Side-chain replacements in a nanobody directed at a CHAP domain-containing protein

The target was a CHAP domain-containing protein from a Flavobacteriales bacterium.

Target sequence: MSLSRIIEAAENHFNAYQKDCSGYLKKVAGDLFIDLPNYNANGLYDYLAGSPEWENLGKGQAGMTLAVVRAFEGLLVVAAKKESGHGHVAIIVGVEKDGTPLGYWGSIAGIGKKNARLTNSWAKKKFADISYYAYLGVLV

Starting nanobody, numbered sequentially along the chain: EVQLVESGGGLVQAGGSLRLFCAASGFDDSEEPAAWLRQAPGKRREWVALILGEDNTLYADSVKDRFTISRDNAKNTVSLQMNSLKPEDTAIYFCARQWDRSERLWGQGTQVTVSS

Predicted structure:
Amino acid sequence: MSLSRIIEAAENHFNAYQKDCSGYLKKVAGDLFIDLPNYNANGLYDYLAGSPEWENLGKGQAGMTLAVVRAFEGLLVVAAKKESGHGHVAIIVGVEKDGTPLGYWGSIAGIGKKNARLTNSWAKKKFADISYYAYLGVLV
Amino acid sequence: EVQLVESGGGLVQAGGSLRLFCAASGFDDSEEPAAWLRQAPGKRREWVALILGEDNTLYADSVKDRFTISRDNAKNTVSLQMNSLKPEDTAIYFCARQWDRSERLWGQGTQVTVSS
């Protein structure tokens, strides 16, 4: 799977879905022929965690490291965190030299971000509880 | 014109060593992250090594302590030193370079074949 296809899909849907984190992910995945259920971010978290089509990369620093390397392998990589109320999801596409992931996301609380440091998506203190998943299927 | 070329592959006996090179032209990514990946026949592409900054390197468990990723900013190259090679290291090796945060460049790859 080409990372350029993922970034193209993320760019194409950003303006329409920049205020809707789960809707944004579902639309980007749809462009890649990945069928995600019509859940909110908490529901998508549970789906990704239980799906045999998604590799569970783990949480925290170790999961973040694997997320970056899976993105370099050209896989669709999702960072996800459940919350009471509204969870959040983001697509991981790269990394800064200090190890901070770069991603695309919509945001219910505000305007989403394109190709931005993941510290703009979650406060740094939340990072221990972020989970990461990579899609294992072959894109056509 | 931006170009990225992998080289240094070849046939080597098990236990031997090989050094791969990833040369870039048309851009300067001296502080951008770079990676080596490999793809064996019938398998998906897998990560081998990542260099984030000057001294920040990460390795897949299967190559840890045998492979070393490094960067020569003067030559605009990223290298992979491969020691104690095993037949399971046989693959096409690709260099991935991050450019302008949003660009990933892959070369055509260089074949490494490790005979038993």
């Amino acid at each position: 799977m080409s990372l350029s296809r993922i970034i193209e899909a993320a760019e194409n849907h950003f303006n329409a879905y920049q205020k809707d984190c789960s809707g944004y992910l579902k639309k980007v995945a749809g462009d890649l022929f990945i069928d995600l259920p019509n859940y909110n971010a908490n529901g998508l978290y549970d789906y990704l965690a239980g799906s045999p089509e998604w590799e569970n990369l783990g949480k925290g620093q170790a999961g973040m490291t694997l997320a970056v390397v899976r993105a370099f392998e050209g896989l669709l990589v999702v960072a996800a965190k459940k919350e009471s109320g509204h969870g959040h999801v983001a697509i991981i596409v790269g990394v800064e030299k200090d190890g901070t992931p770069l991603g695309y996301w919509g945001s219910i609380a505000g305007i989403g971000k394109k190709n931005a440091r993941l510290t703009n998506s979650w406060a740094k203190k939340k990072f221990a509880d972020i989970s990461y998943y990579a899609y294992l299927g072959v894109l056509v | 014109e931006v170009q990225l070329v992998e080289s240094g592959g070849g046939l080597v006996q098990a236990g031997g060593s090989l050094r791969l090179f990833c040369a870039a032209s048309g851009f300067d990514d001296s502080e951008e992250p770079a990676a080596w990946l490999r793809q064996a026949p019938g398998k998906r592409r897998e990560w081998v090594a990542l260099i984030l900054g000057e001294d920040n390197t990460l390795y897949a468990d299967s190559v840890k302590d045998r492979f070393t990723i490094s960067r020569d900013n003067a030559k605009n190259t990223v290298s992979l030193q491969m020691n104690s090679l095993k037949p399971e290291d046989t693959a096409i090796y690709f260099c991935a370079r991050q450019w302008d945060r949003s660009e990933r460049l892959w070369g055509q790859g260089t074949q490494v074949t490790v005979s038993s």

All structures and changes in binding were computed, and none was measured experimentally.

1. L52→I, in CDR2, left predicted binding about the same, so the starting design remained the template, the best design so far. Isoleucine lay against target V95 and K97 as leucine had, consistent with an exchange between similar aliphatic side chains.

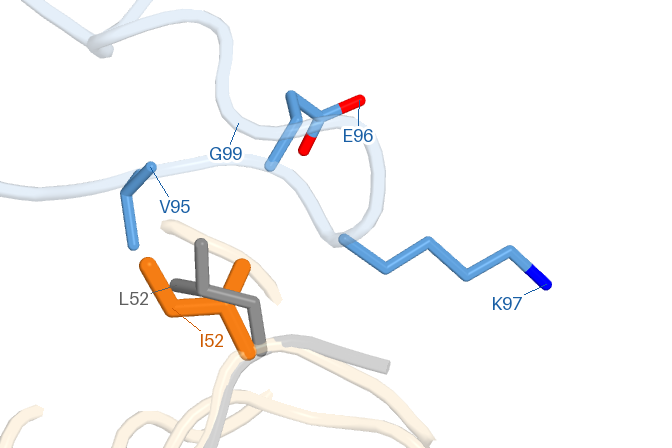
L52→I near target V95 and K97, with the old side chain gray, the new one orange and target residues blue. Throughout, dashed lines are the polar contacts of just the one model drawn; the text follows the consensus of the predictions, so the two can differ.

2. L50→F + L52→F + G53→L, all in CDR2, gave a poorer predicted binder and was discarded. F50 added target V69 to its contact with F72, F52 exchanged target K97 for V68, and L53 settled against K97. However, framework L37 and W106 lost target E73, suggesting that the added bulk disturbed the fit elsewhere.

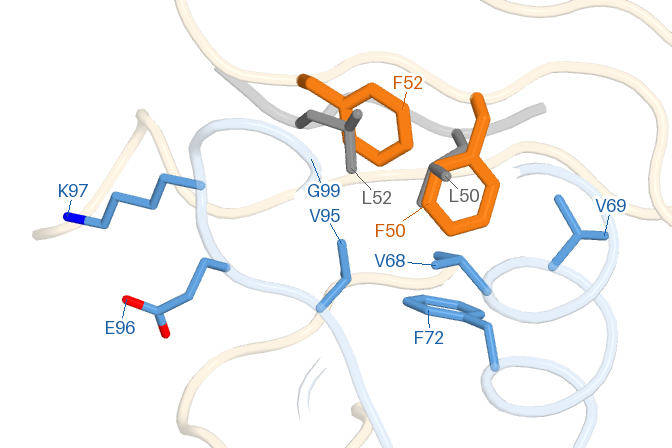
L50→F and L52→F beside target V68, V69, F72 and V95.

3. With E103→G in CDR3, the nanobody became a better predicted binder, and this variant became the template. The glutamate had no stable partner, and glycine only grazed target L3, while binder R104 and W106 lost target F72 and E73, respectively. These contacts did not explain the gain, although removing an unpaired charge or freeing the loop may have helped.

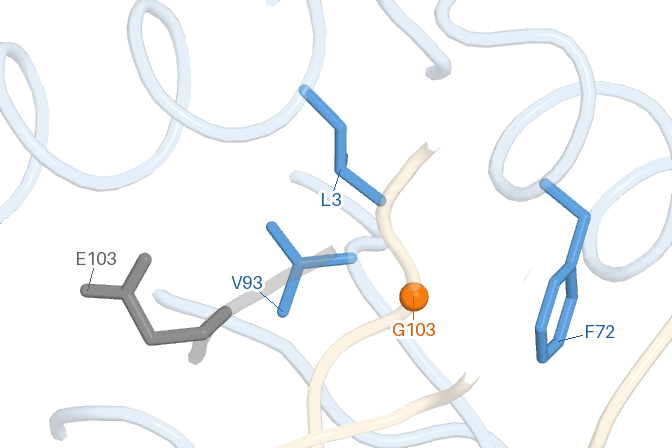
E103→G near target L3, F72 and V93, with the old binder superimposed on the new pose.

4. L50→V + R101→Q + R104→K was a poorer predicted binder and was not kept. V50 still met target F72. In CDR3, Q101 gave up the arginine's salt bridge to target E96 and its contact with L102, and K104 lost even the slight contact with target L3 and S4. The pose shifted, and no single replacement could be blamed.

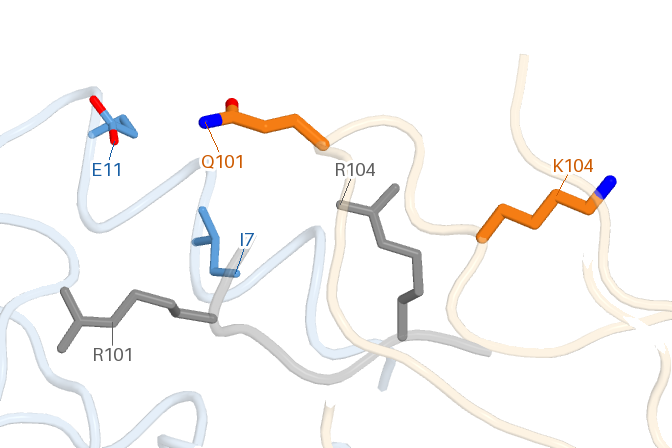
R101→Q and R104→K with target I7 and E11, the old binder overlaid on the new pose.

5. E31→D + L58→K + R104→F made no appreciable difference to predicted binding, and the template stood. F104 lay against target L3, F72, V93 and G94, a nonpolar patch suited to an aromatic ring, and K58 in CDR2 moved closer to target T65. In CDR1, the salt bridge to target K97 passed from position 31 to D29. Gains and losses may have cancelled.

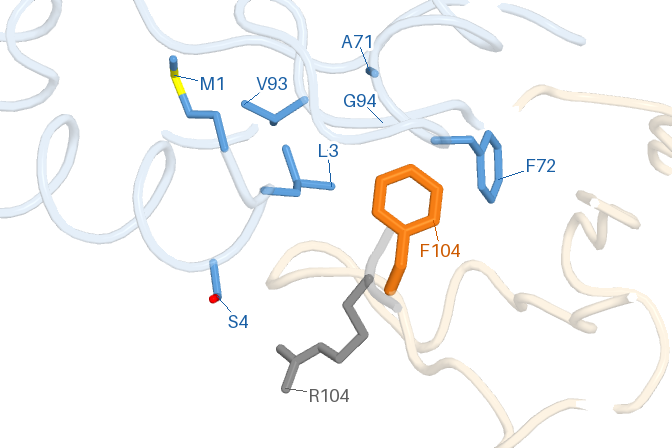
R104→F among target L3, F72, V93 and G94.

6. L58→I + S102→P + R104→F produced a better predicted binder, which replaced the template. F104 occupied the same patch, while I58 firmed up a marginal contact with target T65, and P102 did likewise with target I7 and N115. Binder R101 lost its salt bridge to target E96. Since F104 had also appeared in variant 5, the gain probably depended on its companions, perhaps through closer packing or a loop stiffened by proline.

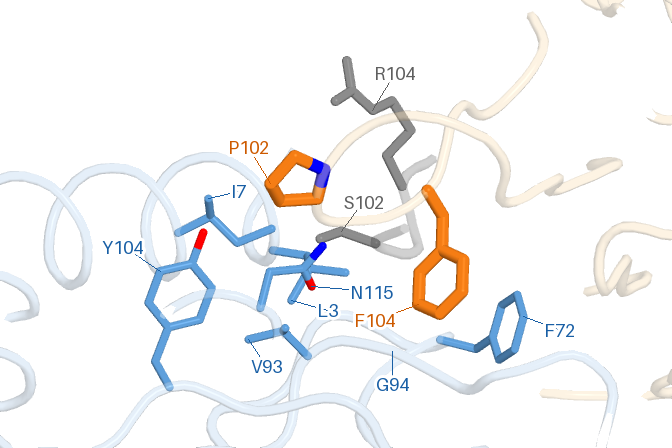
R104→F and S102→P with target L3, I7, F72 and N115.

7. P33→L + G53→K + P102→G yielded a far poorer predicted binder and was dropped. In the template, P33 in CDR1 rested on target V95 and K97, the G53 backbone hydrogen-bonded to that of K97, and P102 met target I7 and N115. The variant could not be placed reliably. Losing both prolines may have loosened the loops, and K53 may have been repelled by K97.

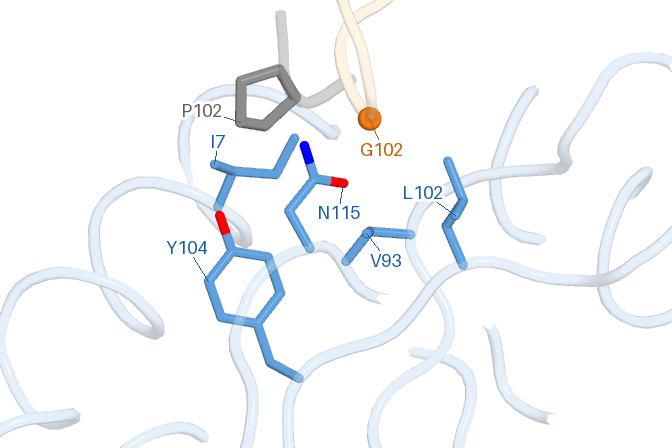
P102→G near target I7, Y104 and N115.

8. The variant D29→I + G53→S + F104→Q was a poorer predicted binder than the template, which was retained. None of the new residues held a stable contact. The salt bridge and backbone hydrogen bond to target K97 disappeared, polar Q104 left the nonpolar patch, and the pose moved.

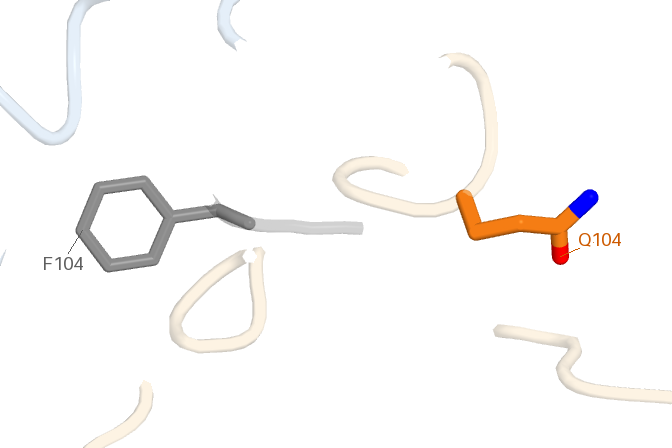
F104→Q, with the old binder superimposed on the new pose and no target residue close enough to draw.

9. G53→S alone was neither a better nor a poorer predicted binder and was not adopted. The backbone hydrogen bond to target K97 was again lost, while binder E31 took over the salt bridge from D29. That hydrogen bond thus appeared dispensable, implicating the other replacements in variant 8.

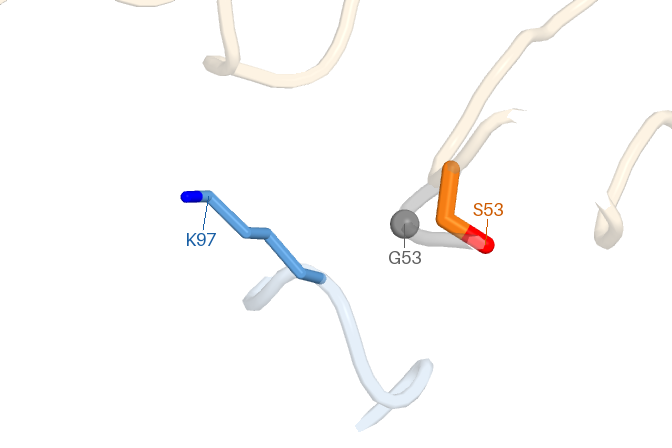
G53→S beside target K97.

10. Combining E31→R + L50→V + A96→D gave a far poorer predicted binder, leaving the template unchanged. E31 had lain against target K97, and both L50 and the CDR3 residue A96 against target F72. No dependable pose emerged. Plausible causes were a carboxylate forced against the F72 ring and a positive charge placed near K97.

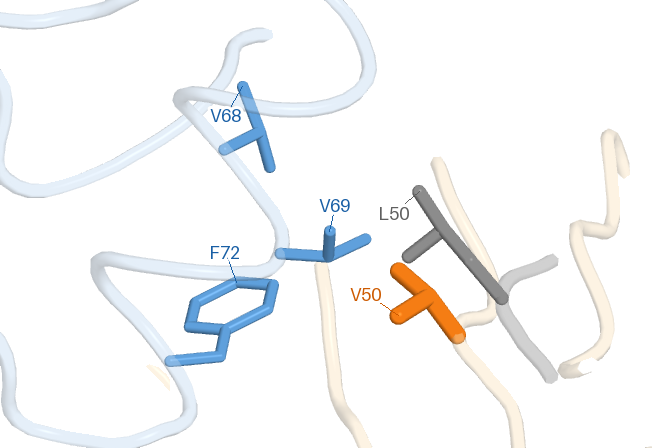
L50→V near target V68, V69 and F72.

11. E31→D + E32→L + A34→T, all in CDR1, was a better predicted binder and became the template. D31 and L32 only brushed target K97, and T34, like the alanine, had no stable partner. Binder P33 gained target E96, and L52 moved from target V95 to G99. These small changes offered no clear explanation, though the loop may have been reshaped.

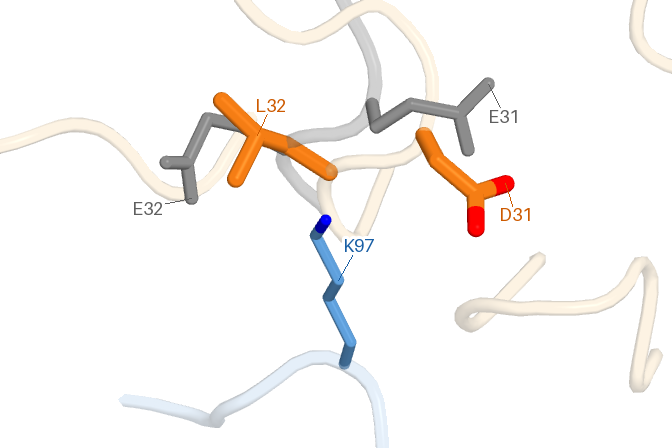
E31→D and E32→L near target K97.

12. A far poorer predicted binder resulted from D29→E + I58→H + P102→A, and it was set aside. E29 preserved the salt bridge to target K97, and H58 still met target T65. A102, however, lost target I7 and N115, and binder R101 came near the like charge of target K114 while pairing with E11. This suggested a rearranged CDR3, although the proline's role was not isolated.

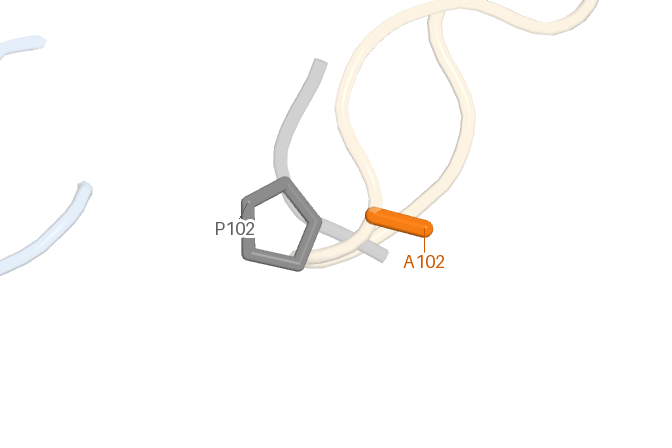
P102→A, with the old binder overlaid on the new pose and no target residue near enough to show.

13. L32→K + L52→F + A96→T was not carried forward, being a far poorer predicted binder. F52 kept the contact with target G99, but K32 lost its slight contact with target K97, and T96 no longer met target F72. Binder L37 also left F72, and P33 left target E96 and K97. The larger, polar threonine may have fitted badly beside the ring.

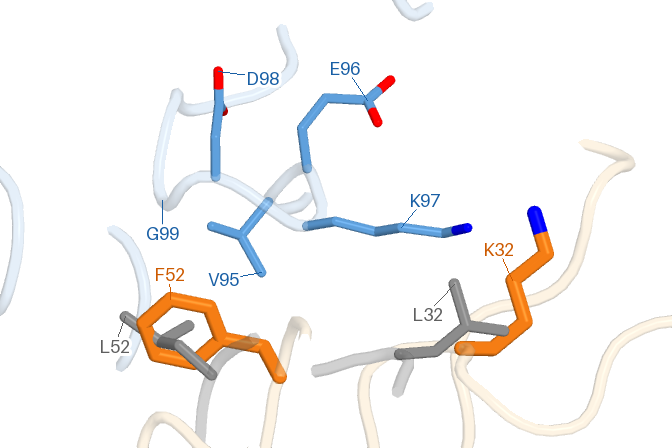
L52→F and L32→K with target V95, K97 and G99.

14. With A35→R + L52→P + F104→H, the design was a far poorer predicted binder, and the template stayed. A35 in CDR1 had contacted target F72, L52 target G99, and F104 target L3, A71, F72 and G94. The variant's placement was uncertain. Arginine probably lacked room beside F72, while proline may have distorted CDR2 and histidine offered a more polar ring.

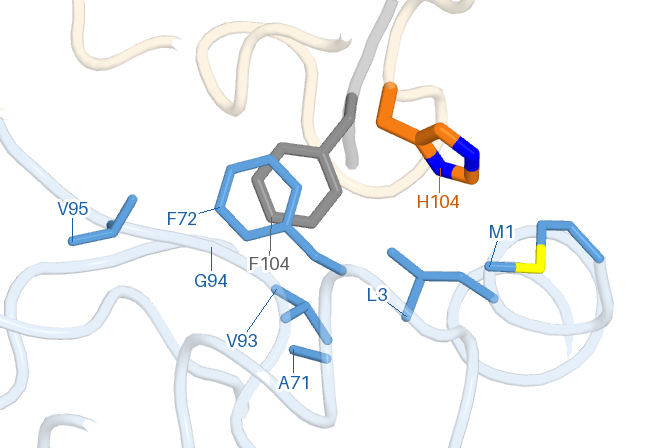
F104→H near target L3, A71, F72 and G94, with the variant laid onto the earlier design's pose.

15. P33→T + L52→I + F104→K also gave a far poorer predicted binder and was rejected. T33 kept target V95 but exchanged E96 and K97 for F72, and I52 moved from target G99 to V95 and K97. K104 reached target L3 and F72 but lost A71 and G94. As L52→I had been neutral in variant 1, the lost proline or the charge on the nonpolar patch was the likelier cause.

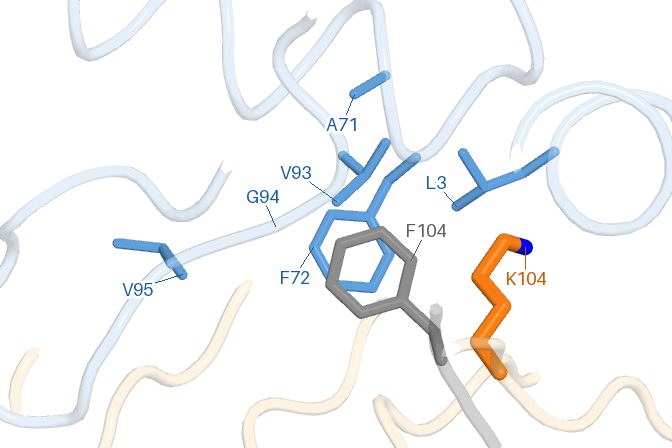
F104→K among target L3, A71, F72 and G94.

16. G53→Q + Q98→T + G103→M made the nanobody a far poorer predicted binder and was not retained. Q53 kept its backbone hydrogen bond and added packing against target K97 and D98, while M103 reached target S4 and I7. The shorter T98 in CDR3 lost the glutamine's hydrogen bond to the target V95 backbone, and binder A96 left target F72. The added contacts apparently did not compensate.

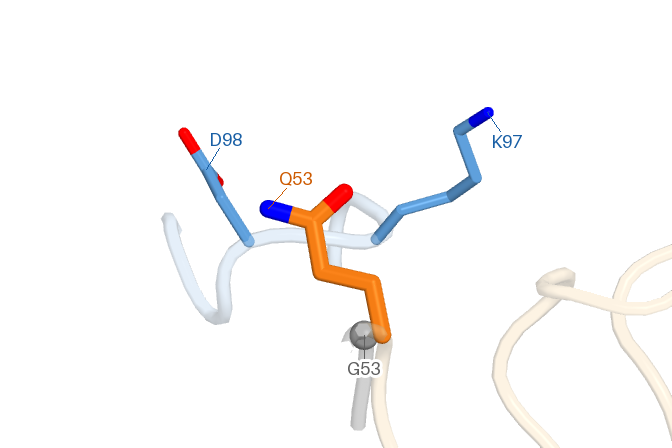
G53→Q beside target K97 and D98.

The best design was variant 11, a far better predicted binder than the starting nanobody, with a confidently modelled interface. It carried E31→D + E32→L + A34→T + L58→I + S102→P + E103→G + R104→F.

Final sequence: EVQLVESGGGLVQAGGSLRLFCAASGFDDSDLPTAWLRQAPGKRREWVALILGEDNTIYADSVKDRFTISRDNAKNTVSLQMNSLKPEDTAIYFCARQWDRPGFLWGQGTQVTVSS

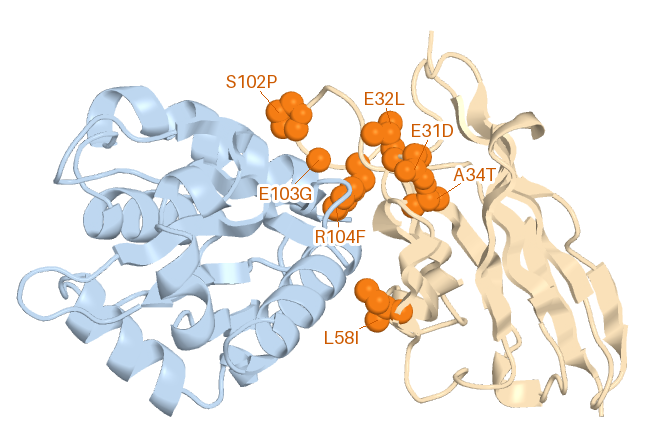
The final complex, with the target pale blue, the binder pale orange and side chains differing from the start as orange spheres.

Overall, the predictions favored nonpolar packing around target F72, supplied by small alanines at binder positions 35 and 96, leucines at 37 and 50, and a phenylalanine at 104 that also covered target L3, A71 and G94. Along target V95 to K97, the favored design used P33 for packing, Q98 for a hydrogen bond to the V95 backbone, and an acidic CDR1 residue to pair with K97. P102 against target I7 and N115, glycine at 103 and I58 against target T65 completed the favored set. Framework W47 and R44 engaged target E73 but were never varied.

The predictions argued against charged or polar side chains at binder positions 35, 96 and 104, positive charge near target K97, bulky aromatics in CDR2, shortening Q98 and removing either proline. Most of these were tested only in combination, so their individual effects remained inferences.